Mutating a minibinder against an antibiotic biosynthesis monooxygenase

A tryptophan, the only one in the target's sequence, marks the site our binder faces on an antibiotic biosynthesis monooxygenase from the Terrabacteria group. The site also offers leucines, polar side chains and exposed backbone. Every structure and outcome here comes from computation, and none has been measured.

The target sequence: MLVLIARYIAHPGNGDTVAAALREMQTLVVQHELGCLRYEVCRATSNPDHFVLYEQYANAWAVEAHRKTEHFQRIVLETIVPLLAVREVDTYHLLID

The starting binder, 63 residues long: SNLTPEEREELLSAGRDLARAVLRTAVRIANRRYGPESEEANRMIFRARQALNAFLEALEAIP

Here is the predicted structure of the unmutated complex.
Amino acid sequence: MLVLIARYIAHPGNGDTVAAALREMQTLVVQHELGCLRYEVCRATSNPDHFVLYEQYANAWAVEAHRKTEHFQRIVLETIVPLLAVREVDTYHLLID
Amino acid sequence: SNLTPEEREELLSAGRDLARAVLRTAVRIANRRYGPESEEANRMIFRARQALNAFLEALEAIP
């Protein structure tokens, strides 16, 4: 199993727009991506413009399929990314199954 | 009469939860048996995904 940890920091004032887009993204991932085993979107308690995503995939093929979806292109790349000051994504192996 | 859109989404939401639970177990077995990201593990995971997608398609087809 692969885990992606994504850290998004929106430009000031864009936090609510990013949050709304992430809610739509989570819905579409749950509906269309069986290979995505968890997709959790978190908003920081300390700053409403800060977000962390915990994503869990069956394998590297599921990660690649996720990045090729229409909803990834439209929501993540075309809507969210232009609103971000920071976007970091790190990959981990799940140590305990 | 046919399922309402709300009833259909309720059924499919439950079906997806079940399918993911099964797929998670298939991934654990495949990785333990063959090693993560091996050709054999990926083949087992692919076959499990195909079966579970067919299950979800059958659920969606309920009138």

On the binder's first helix, Arg20 hydrogen bonds to the backbone of the target's Val30, Glu33 and Cys36. Binder Leu23 rests against target Leu34 and Leu37, and binder Arg24 bonds to target Gln56 and the Leu37 backbone. Glu37, in the binder's loop, meets target Asn59 and Ala60, while Asn42, on its second helix, bonds to Asn59 and touches that tryptophan, Trp61. Each variant is made from the best design so far, the baseline, and compared with it.

Does combining R16T, R24F and V27F improve binding to the target?

Prediction: No, it makes modelled binding much worse. Binder Arg16 lies against target Gln31, and Val27 against target Met1 and Ala58, but the variant cannot be placed reliably. Phenylalanine's side chain cannot make Arg24's hydrogen bonds, which may be part of the cause.

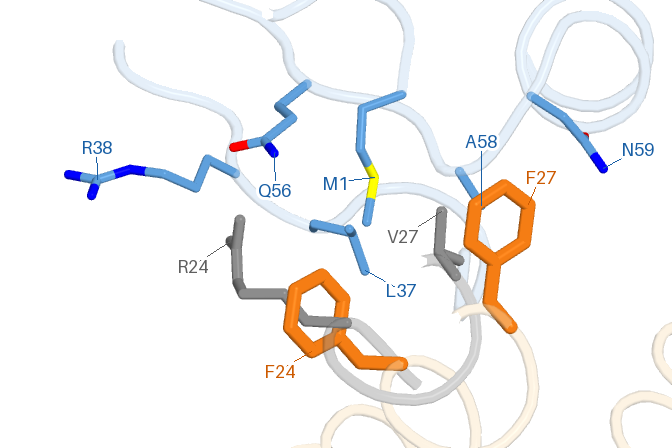
R24F and V27F, with old side chains in gray and new ones in orange, near target Met1, Leu37, Gln56 and Ala58 in blue. In every panel, a dashed line is a polar contact in that particular model; the text counts only contacts that most of the models share.

Say we engineer R20P, R24L and F46M into the binder. Gain, loss, or no real change?

Prediction: A large loss, with no dependable structure for the complex. Binder Phe46 has no steady contact to give up, so suspicion falls on the arginines. Neither replacement can reproduce their hydrogen bonds, and proline may also distort the helix.

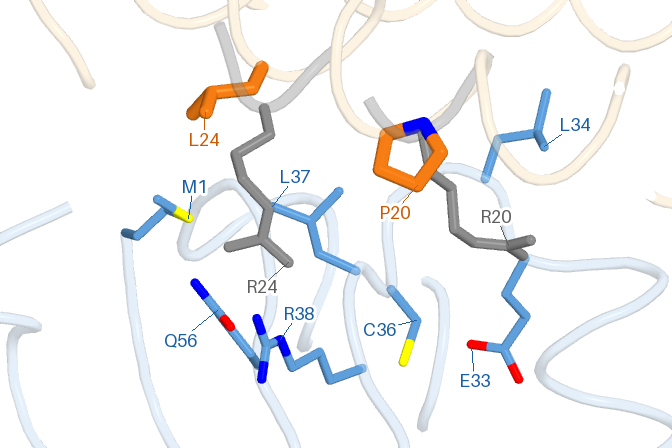
R20P and R24L near target Glu33, Cys36, Leu37 and Gln56.

What is the call on R28M, E37K and N53D: keep, cut, or indifferent?

Prediction: Cut; computed binding worsens sharply, and the binder's position becomes uncertain. In the baseline, Arg28 touches target Asp97 and Asn53 only grazes target Leu34. Binder Glu37 bonds to the backbone of target Ala60, presumably as an acceptor, a role lysine's side chain cannot fill.

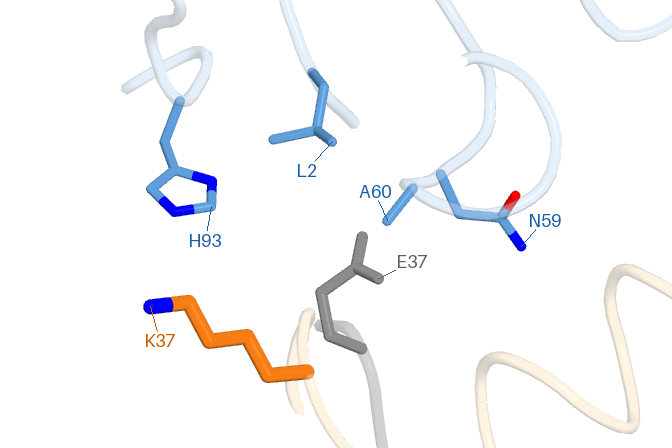
E37K near target Asn59 and Ala60.

Relative to the baseline, would E9S, A19F, L23T and R24Q be expected to raise or lower binding?

Prediction: Lower it, most likely by a lot. No clear docking emerges. Binder Glu9 and Ala19 start with only marginal contacts, whereas Leu23 covers the target's leucines. Threonine offers them less hydrophobic surface, and glutamine lacks Arg24's charge and reach, so either could contribute.

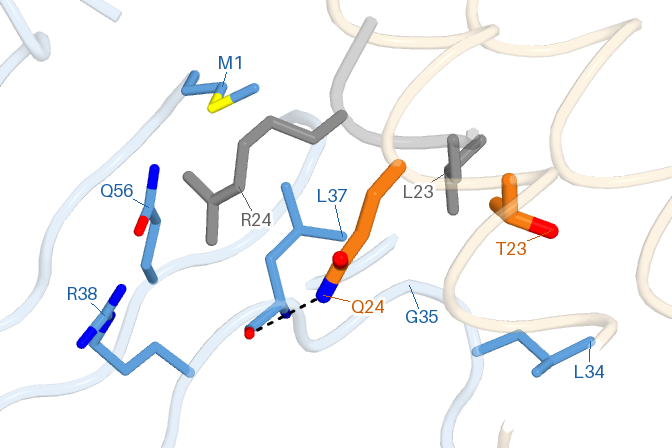
R24Q and L23T near target Leu34, Leu37 and Gln56.

Do R28K, P36E and N53E improve binding?

Prediction: Yes, modelled binding improves, and this becomes the baseline. Binder Lys28 keeps the contact with target Asp97 and adds Met1. Where Pro36 has no steady partner, Glu36 hydrogen bonds to target His93 and the Met1 backbone, while Glu53 stays peripheral. Binder Ala19 settles against target Leu34, and Arg24 gains contact with Met1 but loses its bond to the Leu37 backbone. The added contacts plausibly help, though no single mutation can take the credit.

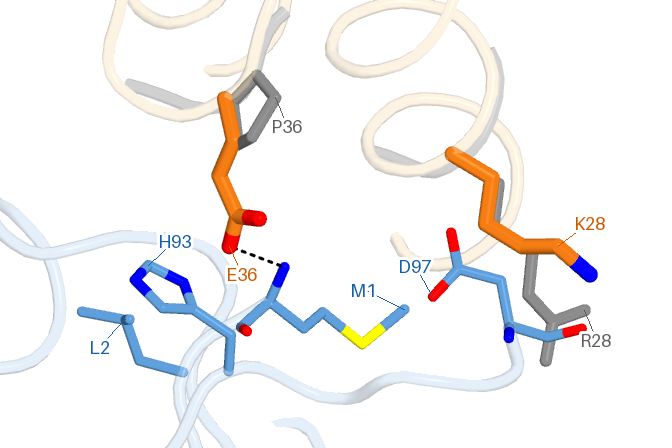
R28K and P36E near target Met1, His93 and Asp97.

Say we introduce R16K, R24E, F46Y and E53L. Gain, loss, or no real change?

Prediction: A heavy loss, leaving the interface unresolved. Baseline Arg24 sits close to the target's Arg38, so reversing its charge might look attractive. But glutamate is shorter and may miss target Gln56. The mutation of binder Phe46, which now rests on target Trp61, could also matter.

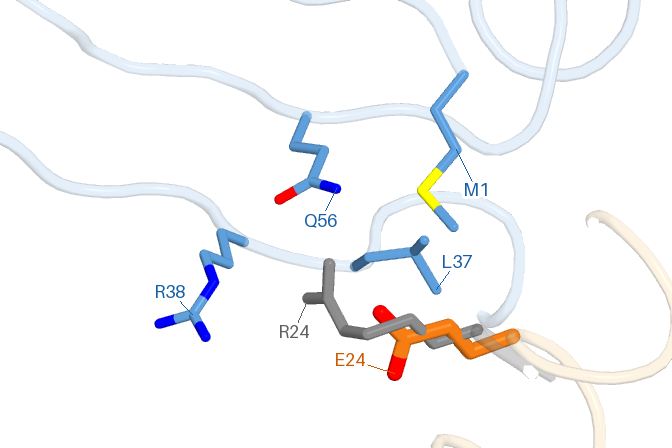
R24E near target Leu37, Arg38 and Gln56.

Keep, cut, or indifferent on R20I, N31H, E36I and E37D?

Prediction: Cut; expected binding falls steeply, and there is no trustworthy placement to inspect. Isoleucine side chains cannot replace the hydrogen bonds from binder Arg20 to the target backbone, or from Glu36 to target Met1 and His93. Aspartate at binder position 37 may also fall short of target Ala60.

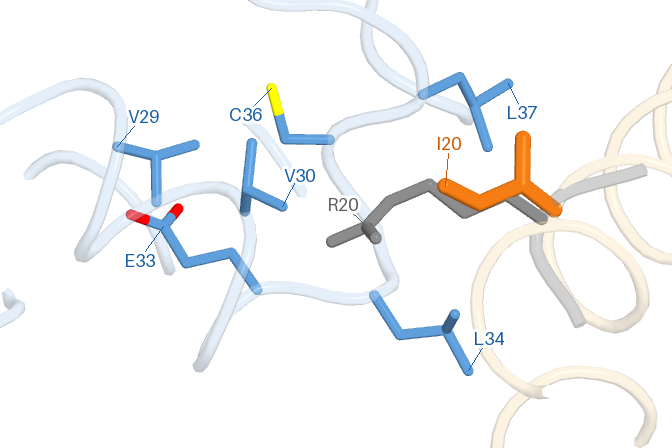
R20I near target Val30, Glu33 and Cys36.

Would R20E, L23Y and N31E be expected to raise or lower binding?

Prediction: Lower it greatly, with the binder's location left in doubt. Arginine suits exposed backbone carbonyls because it donates hydrogen bonds, and a charged glutamate at binder position 20 cannot. Tyrosine may also be too bulky for Leu23's place against target Leu34 and Leu37.

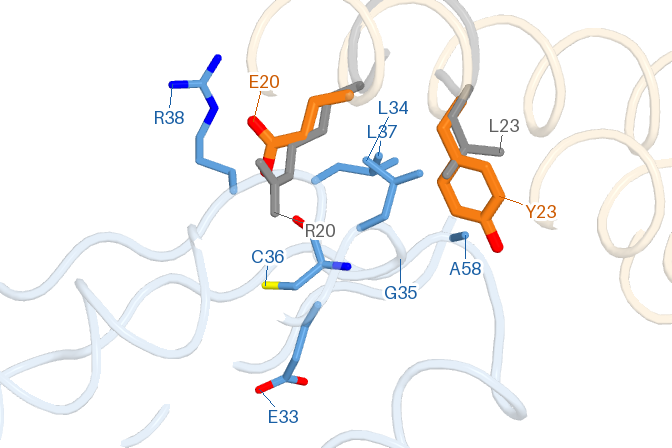
R20E and L23Y, with the variant laid onto the earlier design's pose, near target Glu33, Leu34 and Leu37.

Does the combination of R24L, K28N and L52W improve binding?

Prediction: No, computed binding is far worse, and no convincing complex forms. Leucine cannot keep binder Arg24's bond to target Gln56, and the first two mutations both remove positive charge from the helix facing target Asp97. Binder Leu52 only brushes target Leu34, so the contacts say little about the tryptophan.

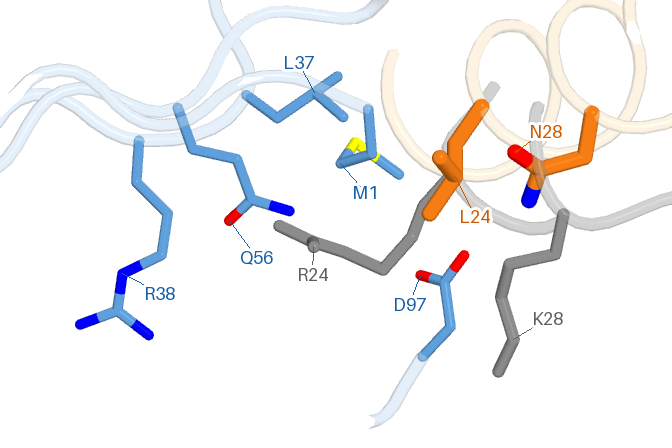
R24L and K28N near target Met1, Gln56 and Asp97.

Say we build in E36P, R43I and E53Q. Gain, loss, or no real change?

Prediction: No real change, so the baseline stays. Proline gives up binder Glu36's bonds to target Met1 and His93, and Arg24 also slips off Met1. Binder position 43 still has no steady contact, and 53 still skims target Leu34. Those Glu36 bonds appear dispensable, unless the other mutations offset their loss.

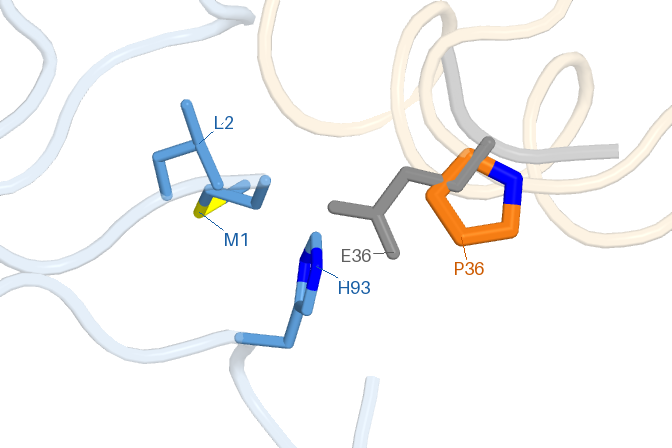
E36P near target Met1, Leu2 and His93.

What is the call on R16V, R20L and N42M: keep, cut, or indifferent?

Prediction: Cut; modelled binding is much weaker, with no reliable pose. Hydrophobic side chains replace polar ones facing target Gln31, the backbone around Glu33, and Asn59. They might still pack, but the hydrogen bonds of binder Arg20 and Asn42 are probably missed.

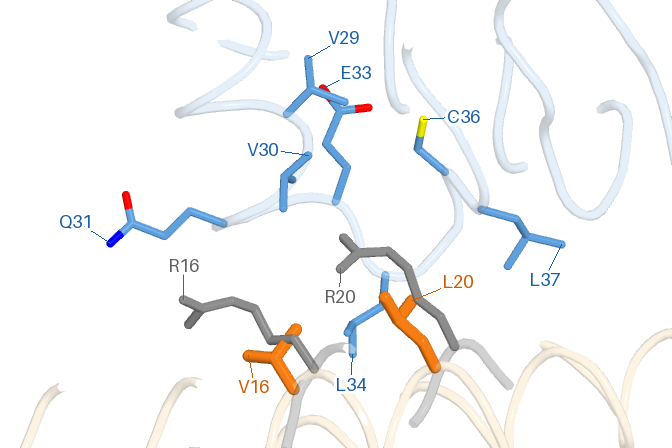
R20L and R16V near target Val30, Gln31 and Glu33.

Against the baseline, should E37D, N42I and L56A raise or lower binding?

Prediction: Lower it, most likely by a wide margin. The variant's contacts cannot be assigned. Binder Leu56 hardly reaches target Leu34 to begin with, so the likelier trouble lies around target Asn59 and Ala60, where aspartate shortens Glu37's reach and isoleucine removes Asn42's amide.

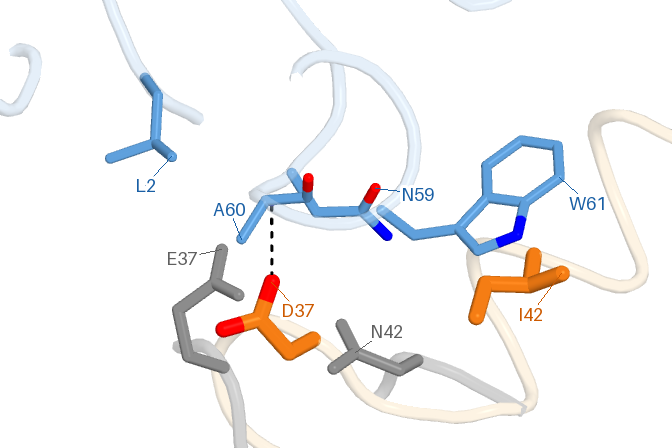
E37D and N42I near target Asn59, Ala60 and Trp61.

Do R24K, K28S, N42D and F46L improve binding?

Prediction: No, they are roughly neutral and are not carried forward. Binder Lys24 lies against target Met1 and Leu37 without bonding to Gln56, Ser28 bonds to target Asp97, and Asp42 keeps the bond to target Asn59. Packing against target Trp61 disappears, as does that of binder Ala19 and Glu37. Keeping a positive charge at 24 and a small hydrogen bonding group at 42 may be what makes this tolerable.

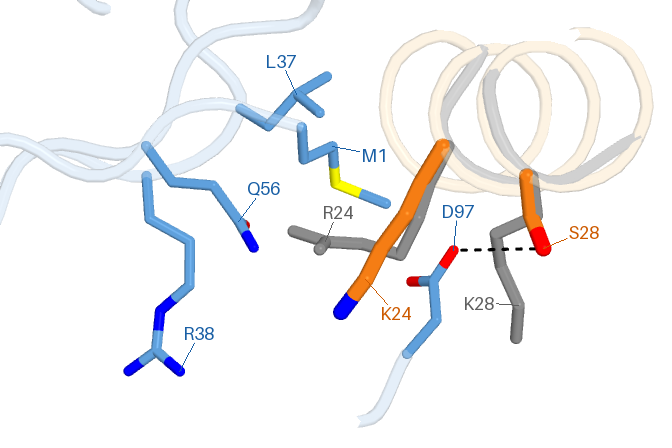
R24K and K28S near target Met1, Leu37, Gln56 and Asp97.

Say we engineer in T25K, N31D, R49I and Q50A. Gain, loss, or no real change?

Prediction: A large gain, and all four mutations join the baseline. Binder Asn31 only grazes target Met1, but Asp31 hydrogen bonds to its backbone, perhaps attracted by the positive amino terminus. Binder positions 25 and 50 still lack steady contacts, and 49 stays at the fringe of target Leu34 and Gly35. Glu36 loses its Met1 bond, and Arg24 leaves Met1 and Leu37, now forming a salt bridge with target Asp97. These contacts do not fully explain so large a gain.

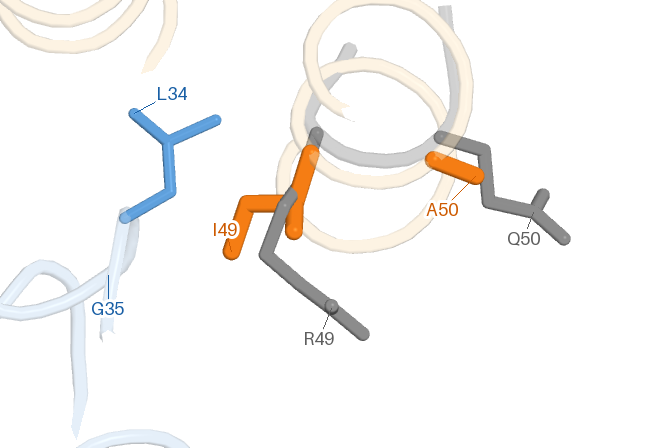
R49I and Q50A near target Leu34 and Gly35.

Keep, cut, or indifferent on R24T, E37S, N42Y and I45S?

Prediction: Cut; computed binding drops sharply. Binder Thr24 loses the links to target Gln56 and Asp97, and Ser37 lets go of target Asn59 and Ala60. Tyr42 touches Asn59 without a hydrogen bond, and Ser45 scarcely reaches it, where isoleucine packs against it. New contacts from binder Lys28 to target Met1 and from Leu56 to Leu34 apparently cannot compensate.

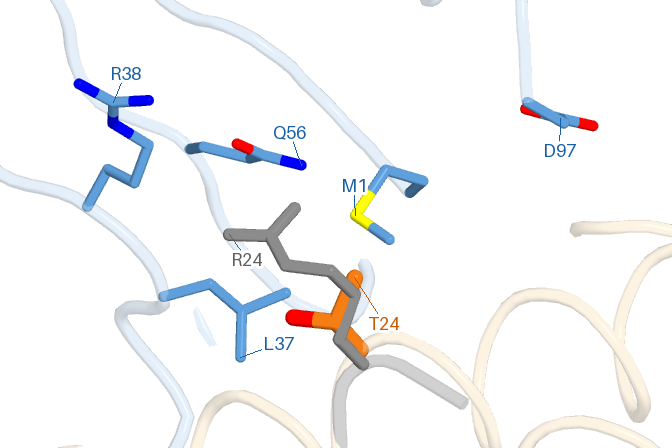
R24T near target Arg38, Gln56 and Asp97.

Would E36Q, N42H, I45L and E53I be expected to raise or lower binding?

Prediction: Lower it, most likely by a great deal. Binder Gln36 trades a bond to target His93 for one to the Leu94 backbone, and position 53 stays marginal. His42 leans on target Asn59 and Trp61 without the old hydrogen bond, while Leu45 draws back from Asn59. A looser hold on Asn59 is a plausible cause.

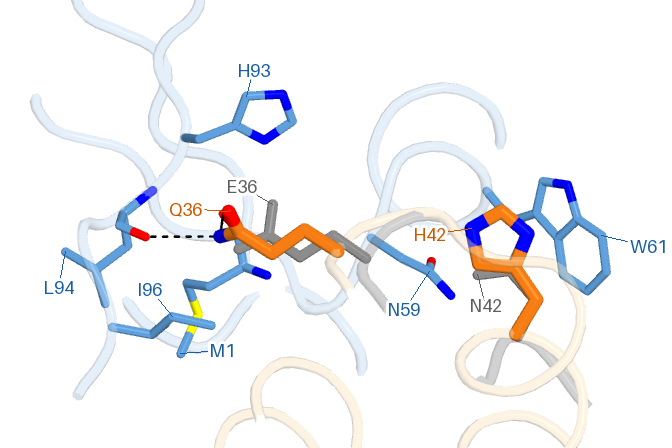
E36Q and N42H near target Asn59, Trp61, His93 and Leu94.

Does combining L23N, R24Y, E36Q and L52W improve binding?

Prediction: No, modelled binding is much worse. Binder Asn23 nearly loses touch with target Leu34 and Leu37, and positions 20 and 52 no longer pack against Leu34. Tyr24 meets target Met1 but gives up Gln56 and Asp97. Gln36 bonds to the backbone of target Met1 and Leu94, and other packing appears at target Ile96 and Leu34, yet the losses seem to count for more.

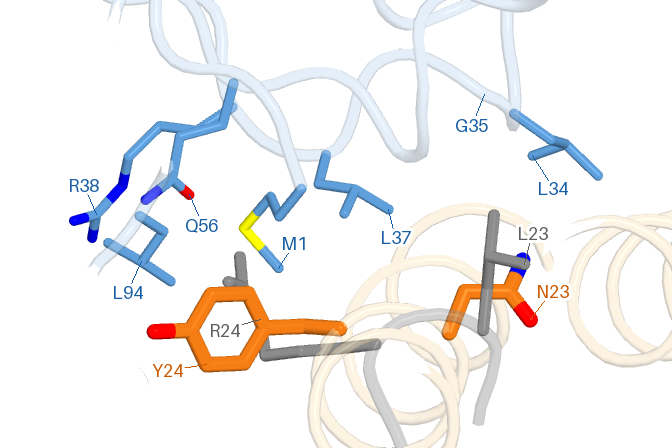
R24Y and L23N near target Met1, Leu34, Leu37 and Gln56.

Say we make D31N, N42D, R43M and A61Q. Gain, loss, or no real change?

Prediction: No real change, and the baseline stands. Binder Asp42 again keeps the bond to target Asn59, and positions 43 and 61 make no steady contact before or after. Asn31 loses the bond to the target's Met1 backbone, but Glu36 picks one up, suggesting that these binder positions can cover for each other.

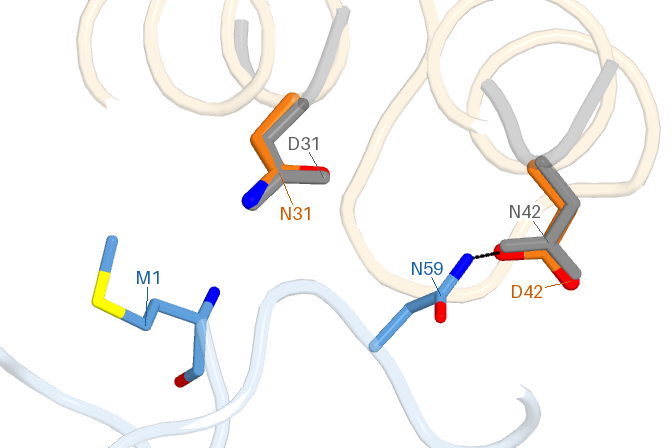
N42D and D31N near target Met1 and Asn59.

The best design carries T25K, R28K, N31D, P36E, R49I, Q50A and N53E. It is predicted to bind far better than the start, with a confidently modelled interface.

Its sequence: SNLTPEEREELLSAGRDLARAVLRKAVKIADRRYGEESEEANRMIFRAIAALEAFLEALEAIP

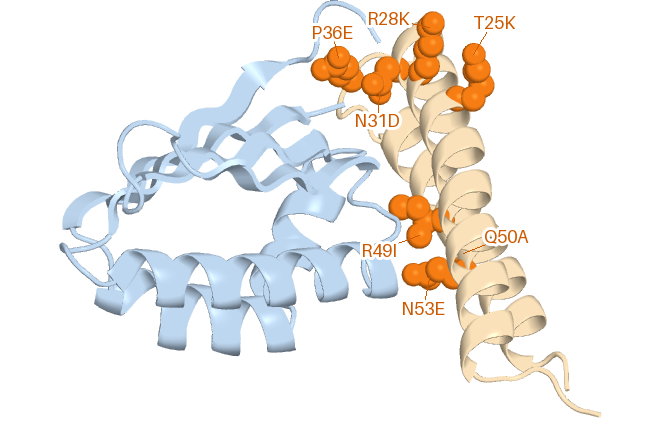
The final complex, with the target in pale blue, the binder in pale orange and side chains that differ from the start as orange spheres.

What does this target want from a binder? The mutations come in groups, so each lesson is an inference. On the first helix, the predictions favor Arg20 to bond with the target backbone at Val30, Glu33 and Cys36, and Leu23 to cover target Leu34 and Leu37. They favor a long, positive side chain at 24, where arginine reaches target Gln56 and Asp97 and lysine appears tolerable. Binder Arg16, Ala19, Val27 and Leu52 supply the surrounding packing.

Around target Asn59 and Ala60, the predictions favor binder Glu37, Ile45 and a small hydrogen bonding residue at 42, either asparagine or aspartate. An acidic residue at 31 or 36 can engage the target's Met1 backbone, though neither bond looks essential, and nor does contact with Trp61. The things to avoid are replacing Arg20 or Glu37, removing the positive charge at 24, putting polar or aromatic residues at 23, and putting bulky or hydrophobic ones at 42.